The target is a phosphoesterase from Nitrososphaerota.

Target sequence: MKIGIISDTHDDIENVQEAIQIFNKNKVDYVIHAGDYVFPGIIKEFKNLNAKLIGVLGNNDGEKDGILKSFIEIDGEFKGDLGEIEIDGIKFGIYHGTNSRIKEIICRSQKYDILICGHTHKKEPQNSGTIKNNKETVILNPGSAHRKSVSISRSFEDTGQIILINTENKTYEFAYLSK

Starting binder, a nanobody (both chains are numbered sequentially, not by an antibody scheme): DVQLVESGGGLVQAGGSLRLSCAASGFTFSANVMYWGRQAPGKGREWVSGISKAGDVKAYASSVKGRFTISRDNAKNTLYLQMNNLKPEDTALYYCVKRGTPTVSGSGGPRAYDYWGQGTQVTVSS

Predicted starting complex, target first:
């Protein structure tokens, strides 16, 4: 199966539309959103996603009732603050990362093969790679999908990013949004 | 085995009230977002309401907002729908719904099957 990972979309409709085009072109089966939609209207853009959207809340998601409503209306799956899902025998945890202590506890529990995070707006890890079969939880953070006006890392690569996961060969690859 | 058993339906006059209950078993109720759906005669099923795991986030279809209230009791593994100011167009079979999760490789993914109860009939006369 192919899985798209997106996070911290905020109100960047153009980058979300581009991400959806990339996910659809790659024929992903699922898209996991690690939170920070900010307003419910951004979720409605995902009606054009061919895959199923699965999501958790982030720290800037104040309109929670509207977010839940928008997920239901696009036939997406709202997981609240912590999501759990198993795809092709791979156990996924989904946590925005708002509380770094909680993120650490979840990771150390080794309950998941992959922990999908957001919040920091920084890629984790820095490069594409493979998921090792050694029972250690791998943290995958796509960074921000929204375009930043100010670089946190002083990097000129702040155009927005997503992750594509292939469960058959256990790989993950970063893809960059509009430059 | 996921089990969802709805009750509390019946015949009521327009403007009346009913409270639906759903007894849940076979899964960790408090770890699941829960929903109400309905199917009116001759129509497809539609969503009615959803509620977060802790019960602090709630959503309603526009047609029922302000009249219906979803709630849950995680200690009793029970989902509720309080329906006030009922209208003839609310006549439907009402279902308790749990979203499915993948269980095995090749199961068709995280949405593979939603679990719907048997339903409880609500009939609103004018």
């Amino acid at each position: 199966m192919k899985i798209g990972i997106i996070s911290d979309t905020h109100d960047d409709i153009e980058n979300v539309q581009e991400a959806i085009q990339i996910f659809n072109k790659n024929k992903v089966d699922y898209v996991i959103h690690a939170g920070d939609y900010v307003f419910p209207g951004i979720i409605k853009e995902f009606k054009n996603l061919n895959a199923k959207l699965i999501g958790v809340l982030g720290n800037n998601d104040g309109e929670k009732d509207g977010i839940l409503k928008s997920f239901i209306e696009i036939d997406g799956e709202f997981k609240g603050d912590l999501g759990e899902i198993e795809i092709d025998g791979i156990k996924f945890g989904i946590y925005h990362g708002t509380n770094s202590r909680i993120k650490e506890i979840i990771c150390r529990s080794q309950k998941y093969d992959i922990l999908i995070c957001g919040h920091t707006h920084k890629k984790e890890p820095q490069n594409s790679g493979t998921i090792k079969n050694n029972k250690e939880t791998v943290i995958l953070n796509p960074g921000s999908a929204h375009r930043k006006s100010v670089s946190i890392s002083r990097s000129f690569e702040d155009t927005g990013q997503i992750i594509l996961i292939n469960t058959e060969n256990k790989t993950y690859e970063f893809a960059y949004l509009s430059k | 085995d996921v089990q969802l058993v709805e009750s509390g339906g019946g015949l009521v006059q327009a403007g009346g009230s009913l409270r639906l209950s759903c007894a849940a078993s076979g899964f960790t109720f408090s770890a699941n977002v829960m929903y109400w759906g309905r199917q009116a005669p001759g129509k497809g099923r539609e969503w009615v309401s959803g509620i977060s795991k802790a019960g602090d986030v709630k959503a309603y279809a526009s047609s029922v907002k302000g009249r219906f209230t979803i709630s849950r009791d995680n200690a009793k593994n029970t989902l509720y729908l309080q329906m006030n100011n009922l209208k003839p167009e609310d006549t439907a079979l009402y279902y308790c719904v749990k979203r499915g999760t993948p269980t095995v490789s090749g199961s068709g993914g995280p949405r593979a099957y939603d679990y719907w109860g048997q339903g409880t009939q609500v009939t609103v006369s004018s």

All structures here are computed, and every effect on binding is inferred from them rather than measured.

## Variant 1: position 58

The binder's Lys58, in CDR2, hydrogen-bonds through its backbone to target Asp65. What does Lys58→Tyr do?

Prediction: It is predicted to impair binding severely, and no reliable complex emerges. Tyrosine has the same backbone, so that bond does not explain the result. Losing a positive charge near Asp65 may matter.

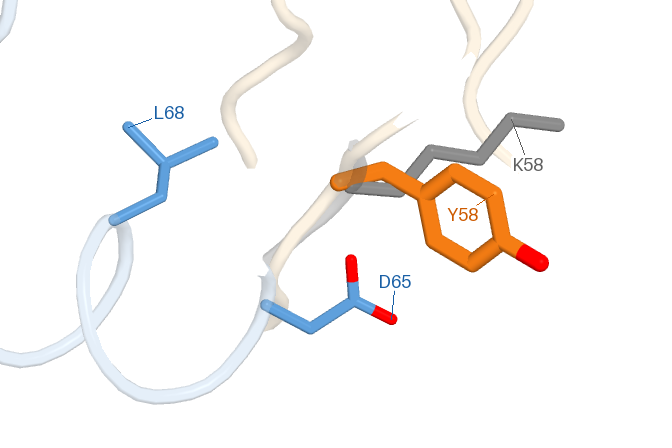
Lys58→Tyr overlaid on the earlier pose near target Asp65 and Leu68, with the old side chain gray, the new one orange and target residues blue. In every panel, a dashed line is a polar contact in that particular model; the description keeps to bonds found in a majority of the models.

## Variant 2: position 99

Arg99, in the binder's CDR3, forms a salt bridge with target Asp75 and lies against target Glu77. How does Arg99→Leu fare?

Prediction: This is a much poorer predicted binder, with no dependable placement on the target. Leucine cannot form a salt bridge and is probably a poor neighbor for these acidic side chains.

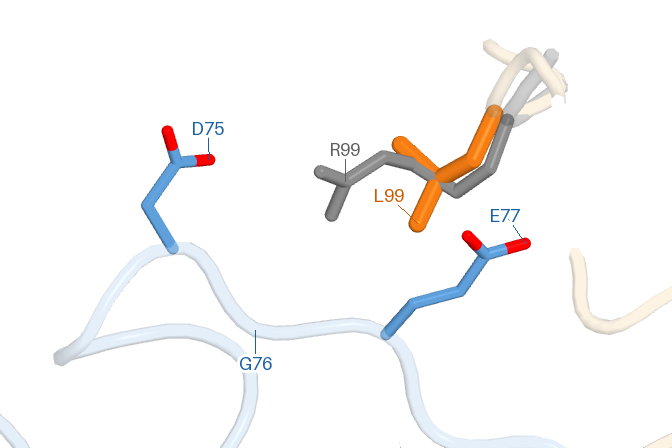
Arg99→Leu overlaid on the earlier pose, with target Asp75, Gly76 and Glu77.

## Variant 3: positions 59, 102 and 111

The binder's Ala59 rests on target Leu68 and Lys69, Pro102 touches target Ile85, and Arg111 pairs with target Asp75. What follows from Ala59→Tyr, Pro102→Asn and Arg111→Asp?

Prediction: Together they are predicted to weaken binding sharply, leaving the pose uncertain. Tyrosine may crowd the target's helix, and aspartate may repel Asp75, but the effects cannot be separated.

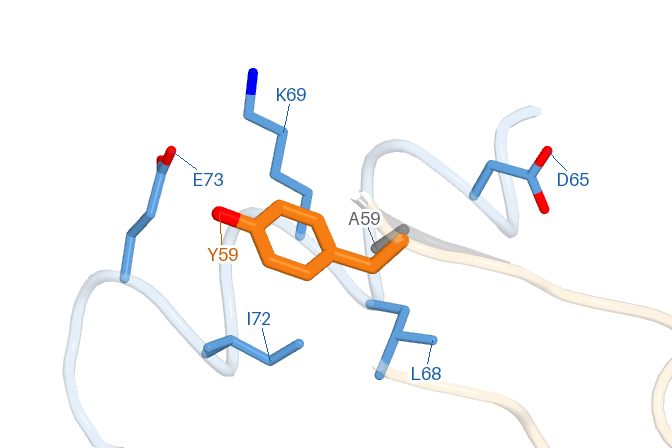
Ala59→Tyr overlaid on the earlier pose, with target Asp65, Leu68, Lys69, Ile72 and Glu73.

## Variant 4: position 102

Pro102, in CDR3, touches Ile85 on a strand of the target. What happens with Pro102→Ile?

Prediction: The substitution is predicted to improve binding and becomes the running best. Ile102 contacts target Tyr30, Ile54, Glu77 and Ile85, and its backbone hydrogen-bonds to that of target Glu86. Isoleucine probably fills this largely hydrophobic patch better and, unlike proline, has a backbone NH for pairing with a strand. The gain comes even though binder Arg111 loses its salt bridge to target Asp75.

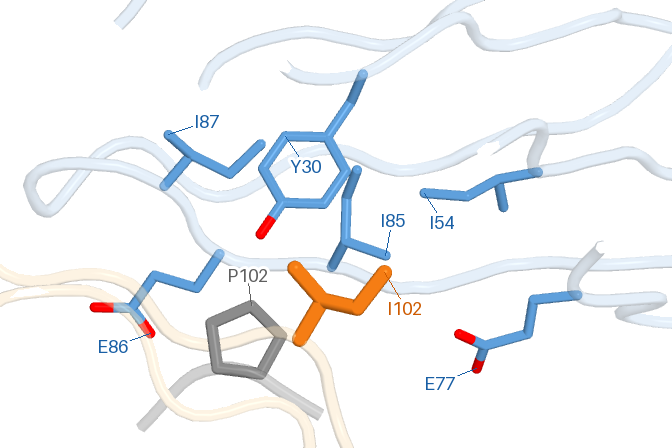
Pro102→Ile with target Tyr30, Ile54, Glu77, Ile85, Glu86 and Ile87.

## Variant 5: positions 57, 100 and 105

The binder's Val57 sits against target Lys64, Asp65 and Leu68, while Gly100 grazes target Glu77 and Ser105 grazes target Asp88. How do Val57→Met, Gly100→Arg and Ser105→Thr compare with the running best?

Prediction: They make a poorer predicted binder. Met57 reaches target Leu57 and Phe78 and keeps Lys64 and Leu68, but leaves Asp65. Arg100 finds no lasting partner, and Thr105 stays peripheral. Replacing a flexible glycine might strain CDR3, though the contacts identify no clear cause.

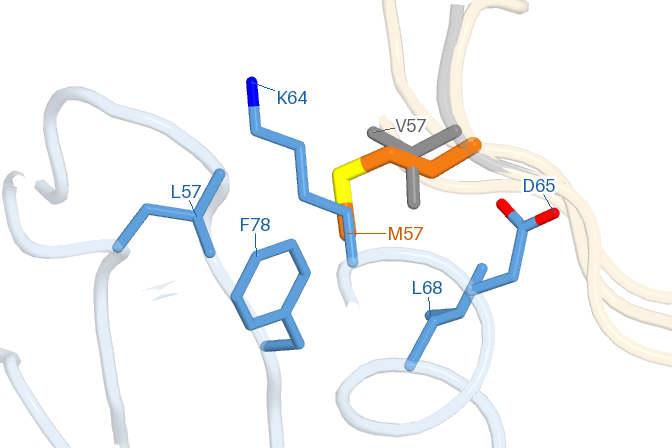
Val57→Met with target Leu57, Lys64, Asp65, Leu68 and Phe78.

## Variant 6: positions 35, 100 and 104

The binder's Tyr35 leans on target Ile72, and Gly100 skims target Glu77. Val104 contacts target Met1 and Tyr30 and makes backbone hydrogen bonds with target Glu86 and Asp88. What is the effect of Tyr35→Arg, Gly100→Leu and Val104→Ile?

Prediction: The combination is predicted to impair binding greatly and yields no trustworthy pose. A charge against hydrophobic Ile72 is a plausible cause, although either CDR3 substitution could contribute.

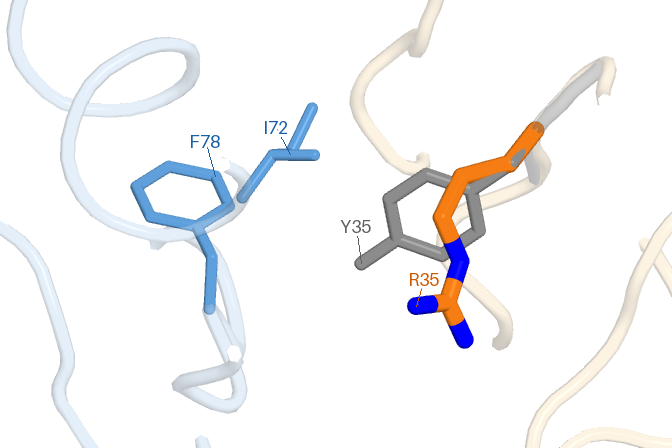
Tyr35→Arg overlaid on the earlier pose, with target Ile72 and Phe78.

## Variant 7: position 99

In the running best, Arg99 forms a salt bridge with target Asp75, hydrogen-bonds to the backbone of target Gly76, and lies near the like charge of target Lys52. What does Arg99→Lys do?

Prediction: Predicted binding is essentially unchanged, and the running best stays. Lys99 keeps the salt bridge but not the bond to Gly76. Set beside the leucine result, this suggests that positive charge matters more here than arginine's particular shape.

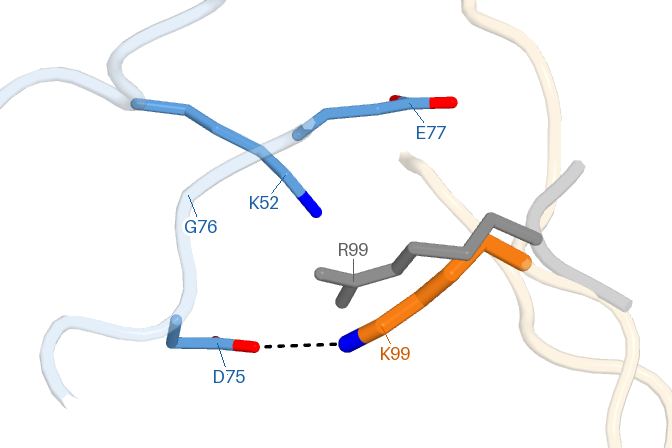
Arg99→Lys with target Lys52, Asp75, Gly76 and Glu77.

## Variant 8: position 57

Val57, in CDR2, meets Lys64, Asp65 and Leu68 on the target's helix. How does Val57→Phe fare?

Prediction: It is predicted to weaken binding substantially. Phe57 retains those neighbors and adds target Leu57 and Phe78, so the contacts alone do not explain the decline. A rigid ring may fit awkwardly in this space.

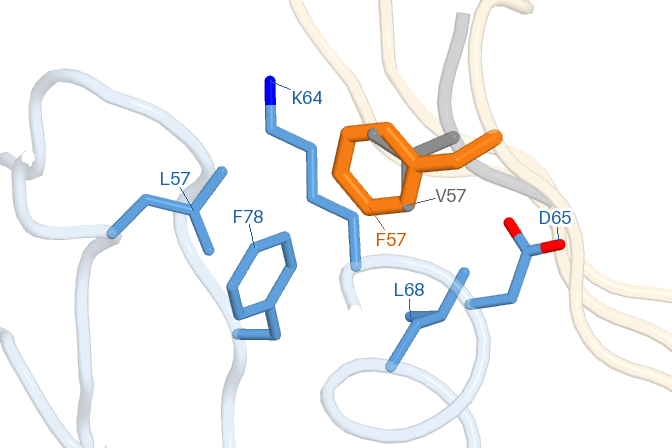
Val57→Phe with target Leu57, Lys64, Asp65, Leu68 and Phe78.

## Variant 9: position 58

The backbone of binder Lys58 hydrogen-bonds to target Asp65. What comes of Lys58→Asp?

Prediction: A far poorer predicted binder results, with no well-defined pose. Aspartate may repel Asp65, but neutral tyrosine fared badly too. The likelier shared cause is the loss of lysine, whether for its charge or its support of the loop.

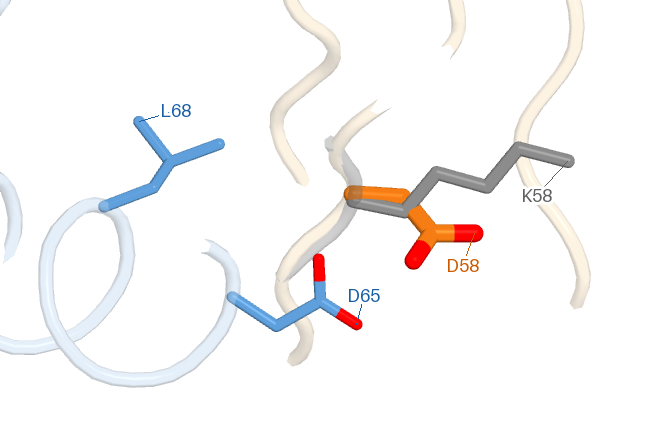
Lys58→Asp overlaid on the earlier pose, with target Asp65 and Leu68.

## Variant 10: position 35

The ring of Tyr35, in CDR1, rests against target Ile72. What happens with Tyr35→Met?

Prediction: This substitution is predicted to impair binding heavily. Met35 still touches Ile72, but the binder shifts. Its Val57 and Lys58 lose contact with target Asp65, and its Ser62 loses a hydrogen bond to target Lys69. The ring probably sets the binder's position against the helix in a way that a flexible chain cannot.

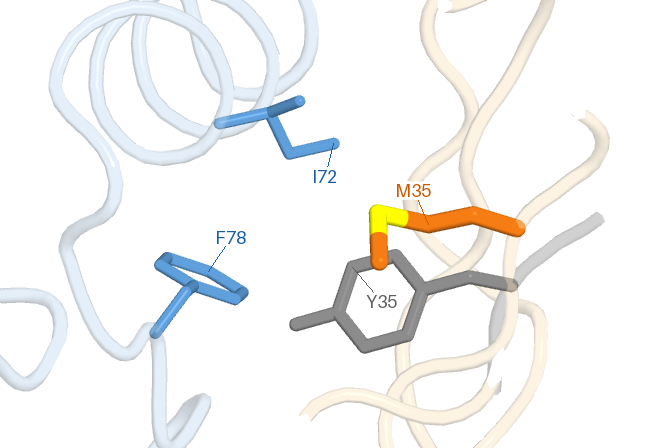
Tyr35→Met with target Ile72 and Phe78.

## Variant 11: positions 33, 57 and 99

The binder's Val33 touches target Phe78, and Val57 meets target Lys64, Asp65 and Leu68. Arg99 bonds to target Asp75 and Gly76, close to target Lys52. What do Val33→Phe, Val57→Met and Arg99→Lys do together?

Prediction: They are predicted to strengthen binding, and all are carried into the new running best. Phe33 spans target Leu68, Phe78, Lys79 and Gly80. Met57 contacts target Leu57, Lys64 and Phe78, and Lys99 keeps the Asp75 salt bridge. Binder Thr103 gains contact with target Glu86, while binder Lys53 loses its hydrogen bonds to the backbone of target Lys79 and Leu82. Fuller hydrophobic cover around Phe78 may explain the gain, but no single substitution can be credited.

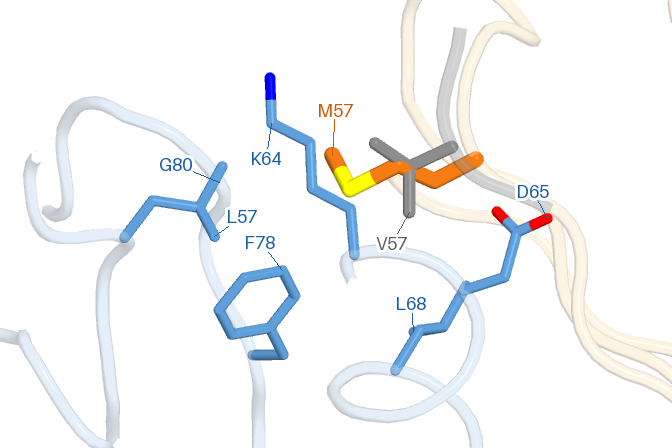
Val57→Met with target Leu57, Lys64, Asp65, Leu68, Phe78 and Gly80.

## Variant 12: positions 33, 106 and 111

The binder's Phe33 covers target Leu68, Phe78, Lys79 and Gly80. The Gly106 backbone hydrogen-bonds to target Asp88, and Arg111 brushes target Tyr30. How do Phe33→Ile, Gly106→Pro and Arg111→Leu fare?

Prediction: The variant is a much poorer predicted binder. Ile33 reaches only Phe78 and Lys79, Pro106 loses the bond to Asp88, and Leu111 remains marginal. Binder Thr103 also leaves target Glu86, although Lys53 regains its bond to target Lys79 and Met57 picks up target Leu68. The smaller side chain at 33 and proline's missing NH may both be costly.

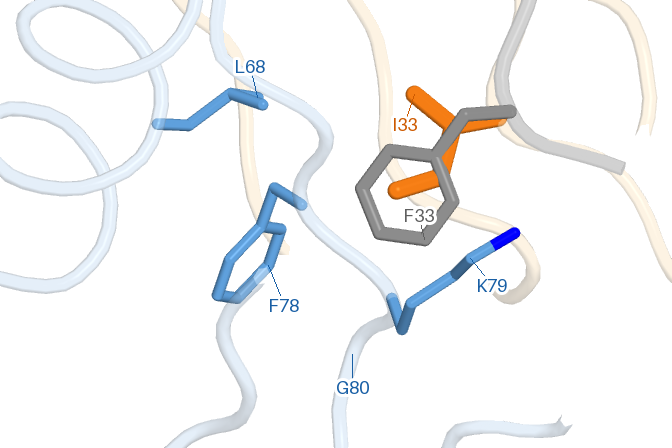
Phe33→Ile with target Leu68, Phe78, Lys79 and Gly80.

## Variant 13: positions 33, 51 and 59

The binder's Phe33 lies across target Leu68 and Phe78 through Gly80, Ile51 just reaches Leu68, and Ala59 sits on Leu68 and target Lys69. What follows from Phe33→Tyr, Ile51→Phe and Ala59→Trp?

Prediction: These substitutions are predicted to weaken binding drastically, and no credible arrangement is found. Each adds bulk near Leu68, so crowding is a reasonable guess, though it cannot be traced to one position.

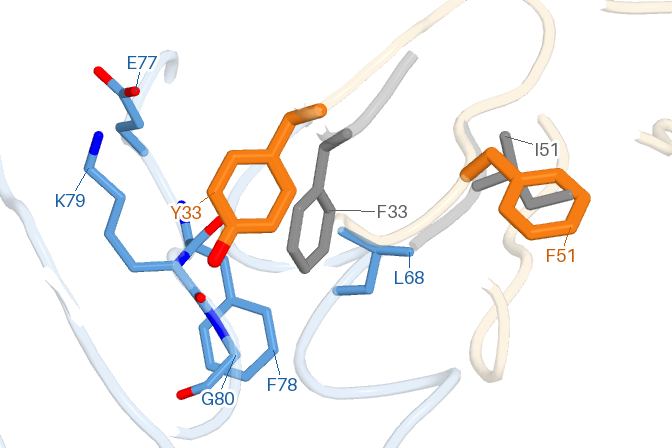
Phe33→Tyr and Ile51→Phe overlaid on the earlier pose, with target Leu68, Glu77, Phe78, Lys79 and Gly80.

## Variant 14: positions 101, 103 and 112

In CDR3, Thr103 rests against target Glu86, while Thr101 and Ala112 have no consistent contact with the target. What is the effect of Thr101→Asp, Thr103→Ile and Ala112→Asn?

Prediction: The set is predicted to improve binding and becomes the running best. Ile103 still lies against Glu86, and Asp101 and Asn112 remain unengaged, so the contacts offer little explanation. The substitutions may favor the loop's bound shape, as isoleucine suits an extended backbone.

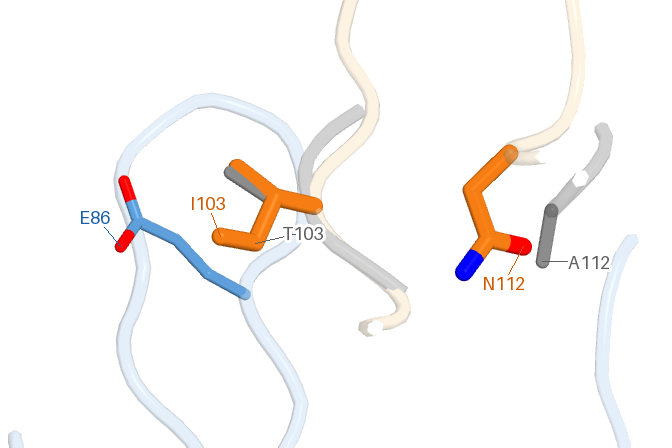
Thr103→Ile and Ala112→Asn with target Glu86.

## Variant 15: position 50

Gly50, in CDR2, makes only glancing contact with target Leu68 and Ile72. What does Gly50→Leu do?

Prediction: It is predicted to impair binding markedly. Leu50 presses against both residues, but binder Trp47 loses contact with target Glu73. The added side chain may act as a wedge where glycine lets the helix come close.

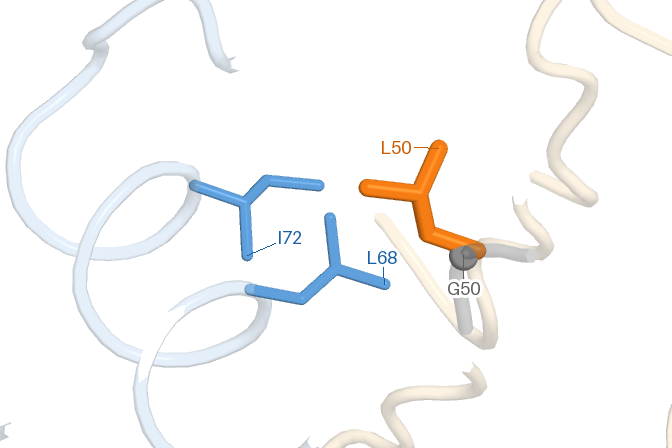
Gly50→Leu with target Leu68 and Ile72.

## Variant 16: positions 33, 102 and 105

The binder's Phe33 contacts target Leu68 and Phe78 through Gly80. Ile102 nestles among target Tyr30, Ile54 and Ile85, with a backbone bond to target Glu86, and Ser105 grazes target Met1 and Asp88. How do Phe33→Leu, Ile102→Asn and Ser105→His fare?

Prediction: The result is a poorer predicted binder. Leu33 keeps only Phe78 and Lys79, Asn102 retains just the backbone bond, and His105 stays at the edge. Binder Met57 adds target Leu57 and Leu68, and binder Lys53 bonds to target Leu82. Reduced hydrophobic contact at 33 and 102 probably outweighs these gains.

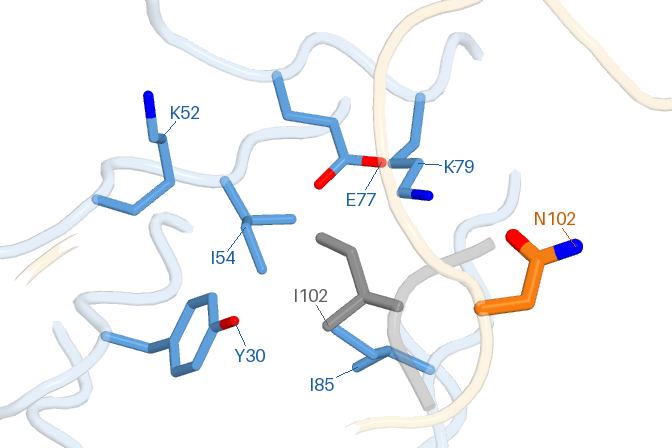
Ile102→Asn with target Tyr30, Lys52, Ile54, Glu77, Lys79 and Ile85.

## Variant 17: positions 33, 35 and 107

The binder's Phe33 lies over target Leu68 and Phe78 through Gly80, Tyr35 meets target Ile72, and Ser107 brushes target Met1. What happens with Phe33→Met, Tyr35→Gly and Ser107→Thr?

Prediction: They are predicted to weaken binding greatly. The binder moves, bringing Met33 to target His10, Asp11 and Phe39, while Gly35 and Thr107 hold no stable contact. Binder residues 102, 103 and 104 lose target Ile85, Glu86 and Ile87, respectively. Removing both CDR1 rings probably leaves the original pose poorly anchored.

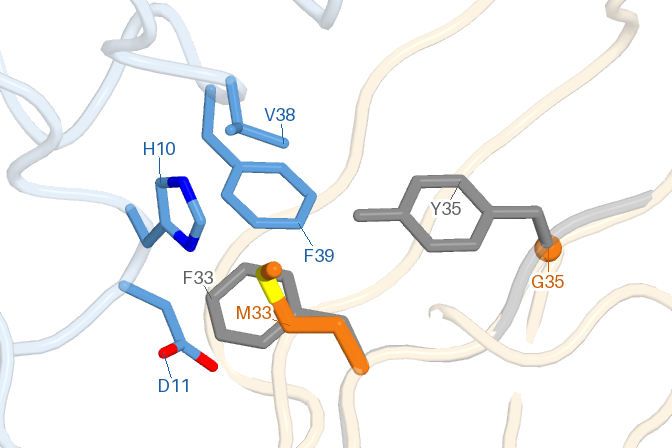
Phe33→Met and Tyr35→Gly, with the old binder overlaid on the new pose near target His10, Asp11, Val38 and Phe39.

## The overall best design

Variant 14 is the overall best, a far better predicted binder than the start, with a confidently modelled interface. It carries Val33→Phe, Val57→Met, Arg99→Lys, Thr101→Asp, Pro102→Ile, Thr103→Ile and Ala112→Asn.

Final sequence: DVQLVESGGGLVQAGGSLRLSCAASGFTFSANFMYWGRQAPGKGREWVSGISKAGDMKAYASSVKGRFTISRDNAKNTLYLQMNNLKPEDTALYYCVKKGDIIVSGSGGPRNYDYWGQGTQVTVSS

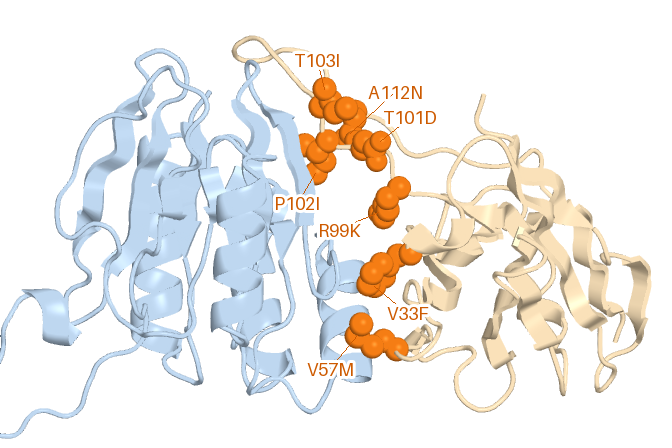
The whole final complex, with the target pale blue, the binder pale orange and side chains that differ from the start as orange spheres.

## What does this target want from a binder?

Around the target's helix and Phe78, the predictions favor aromatic side chains at binder positions 33 and 35: phenylalanine over Leu68 and Phe78, and tyrosine on Ile72. Framework Trp47 and Ser62 also hold the helix, though neither was varied. Lysine is favored at 58 and valine or methionine at 57. Small residues suit 50 and probably 59.

Along the target's strand, they favor a hydrophobic stretch of CDR3. Ile102, the only improvement isolated by a single substitution, covers target Tyr30, Ile54 and Ile85. Binder Ile103 lies on target Glu86, and binder Val104 meets target Met1, Tyr30 and Ile87. The backbones of binder residues 102, 104 and 106 supply hydrogen bonds to target Glu86 and Asp88. A positive residue is favored at 99, although in the final model Lys99 sits near target Lys52 without a clear salt bridge to Asp75.

The predictions disfavor giving up the CDR1 rings or the charges at 58 and 99, and placing leucine at 50 or phenylalanine at 57. Proline at 106 and asparagine at 102 also look unfavorable, though they appear only alongside other substitutions.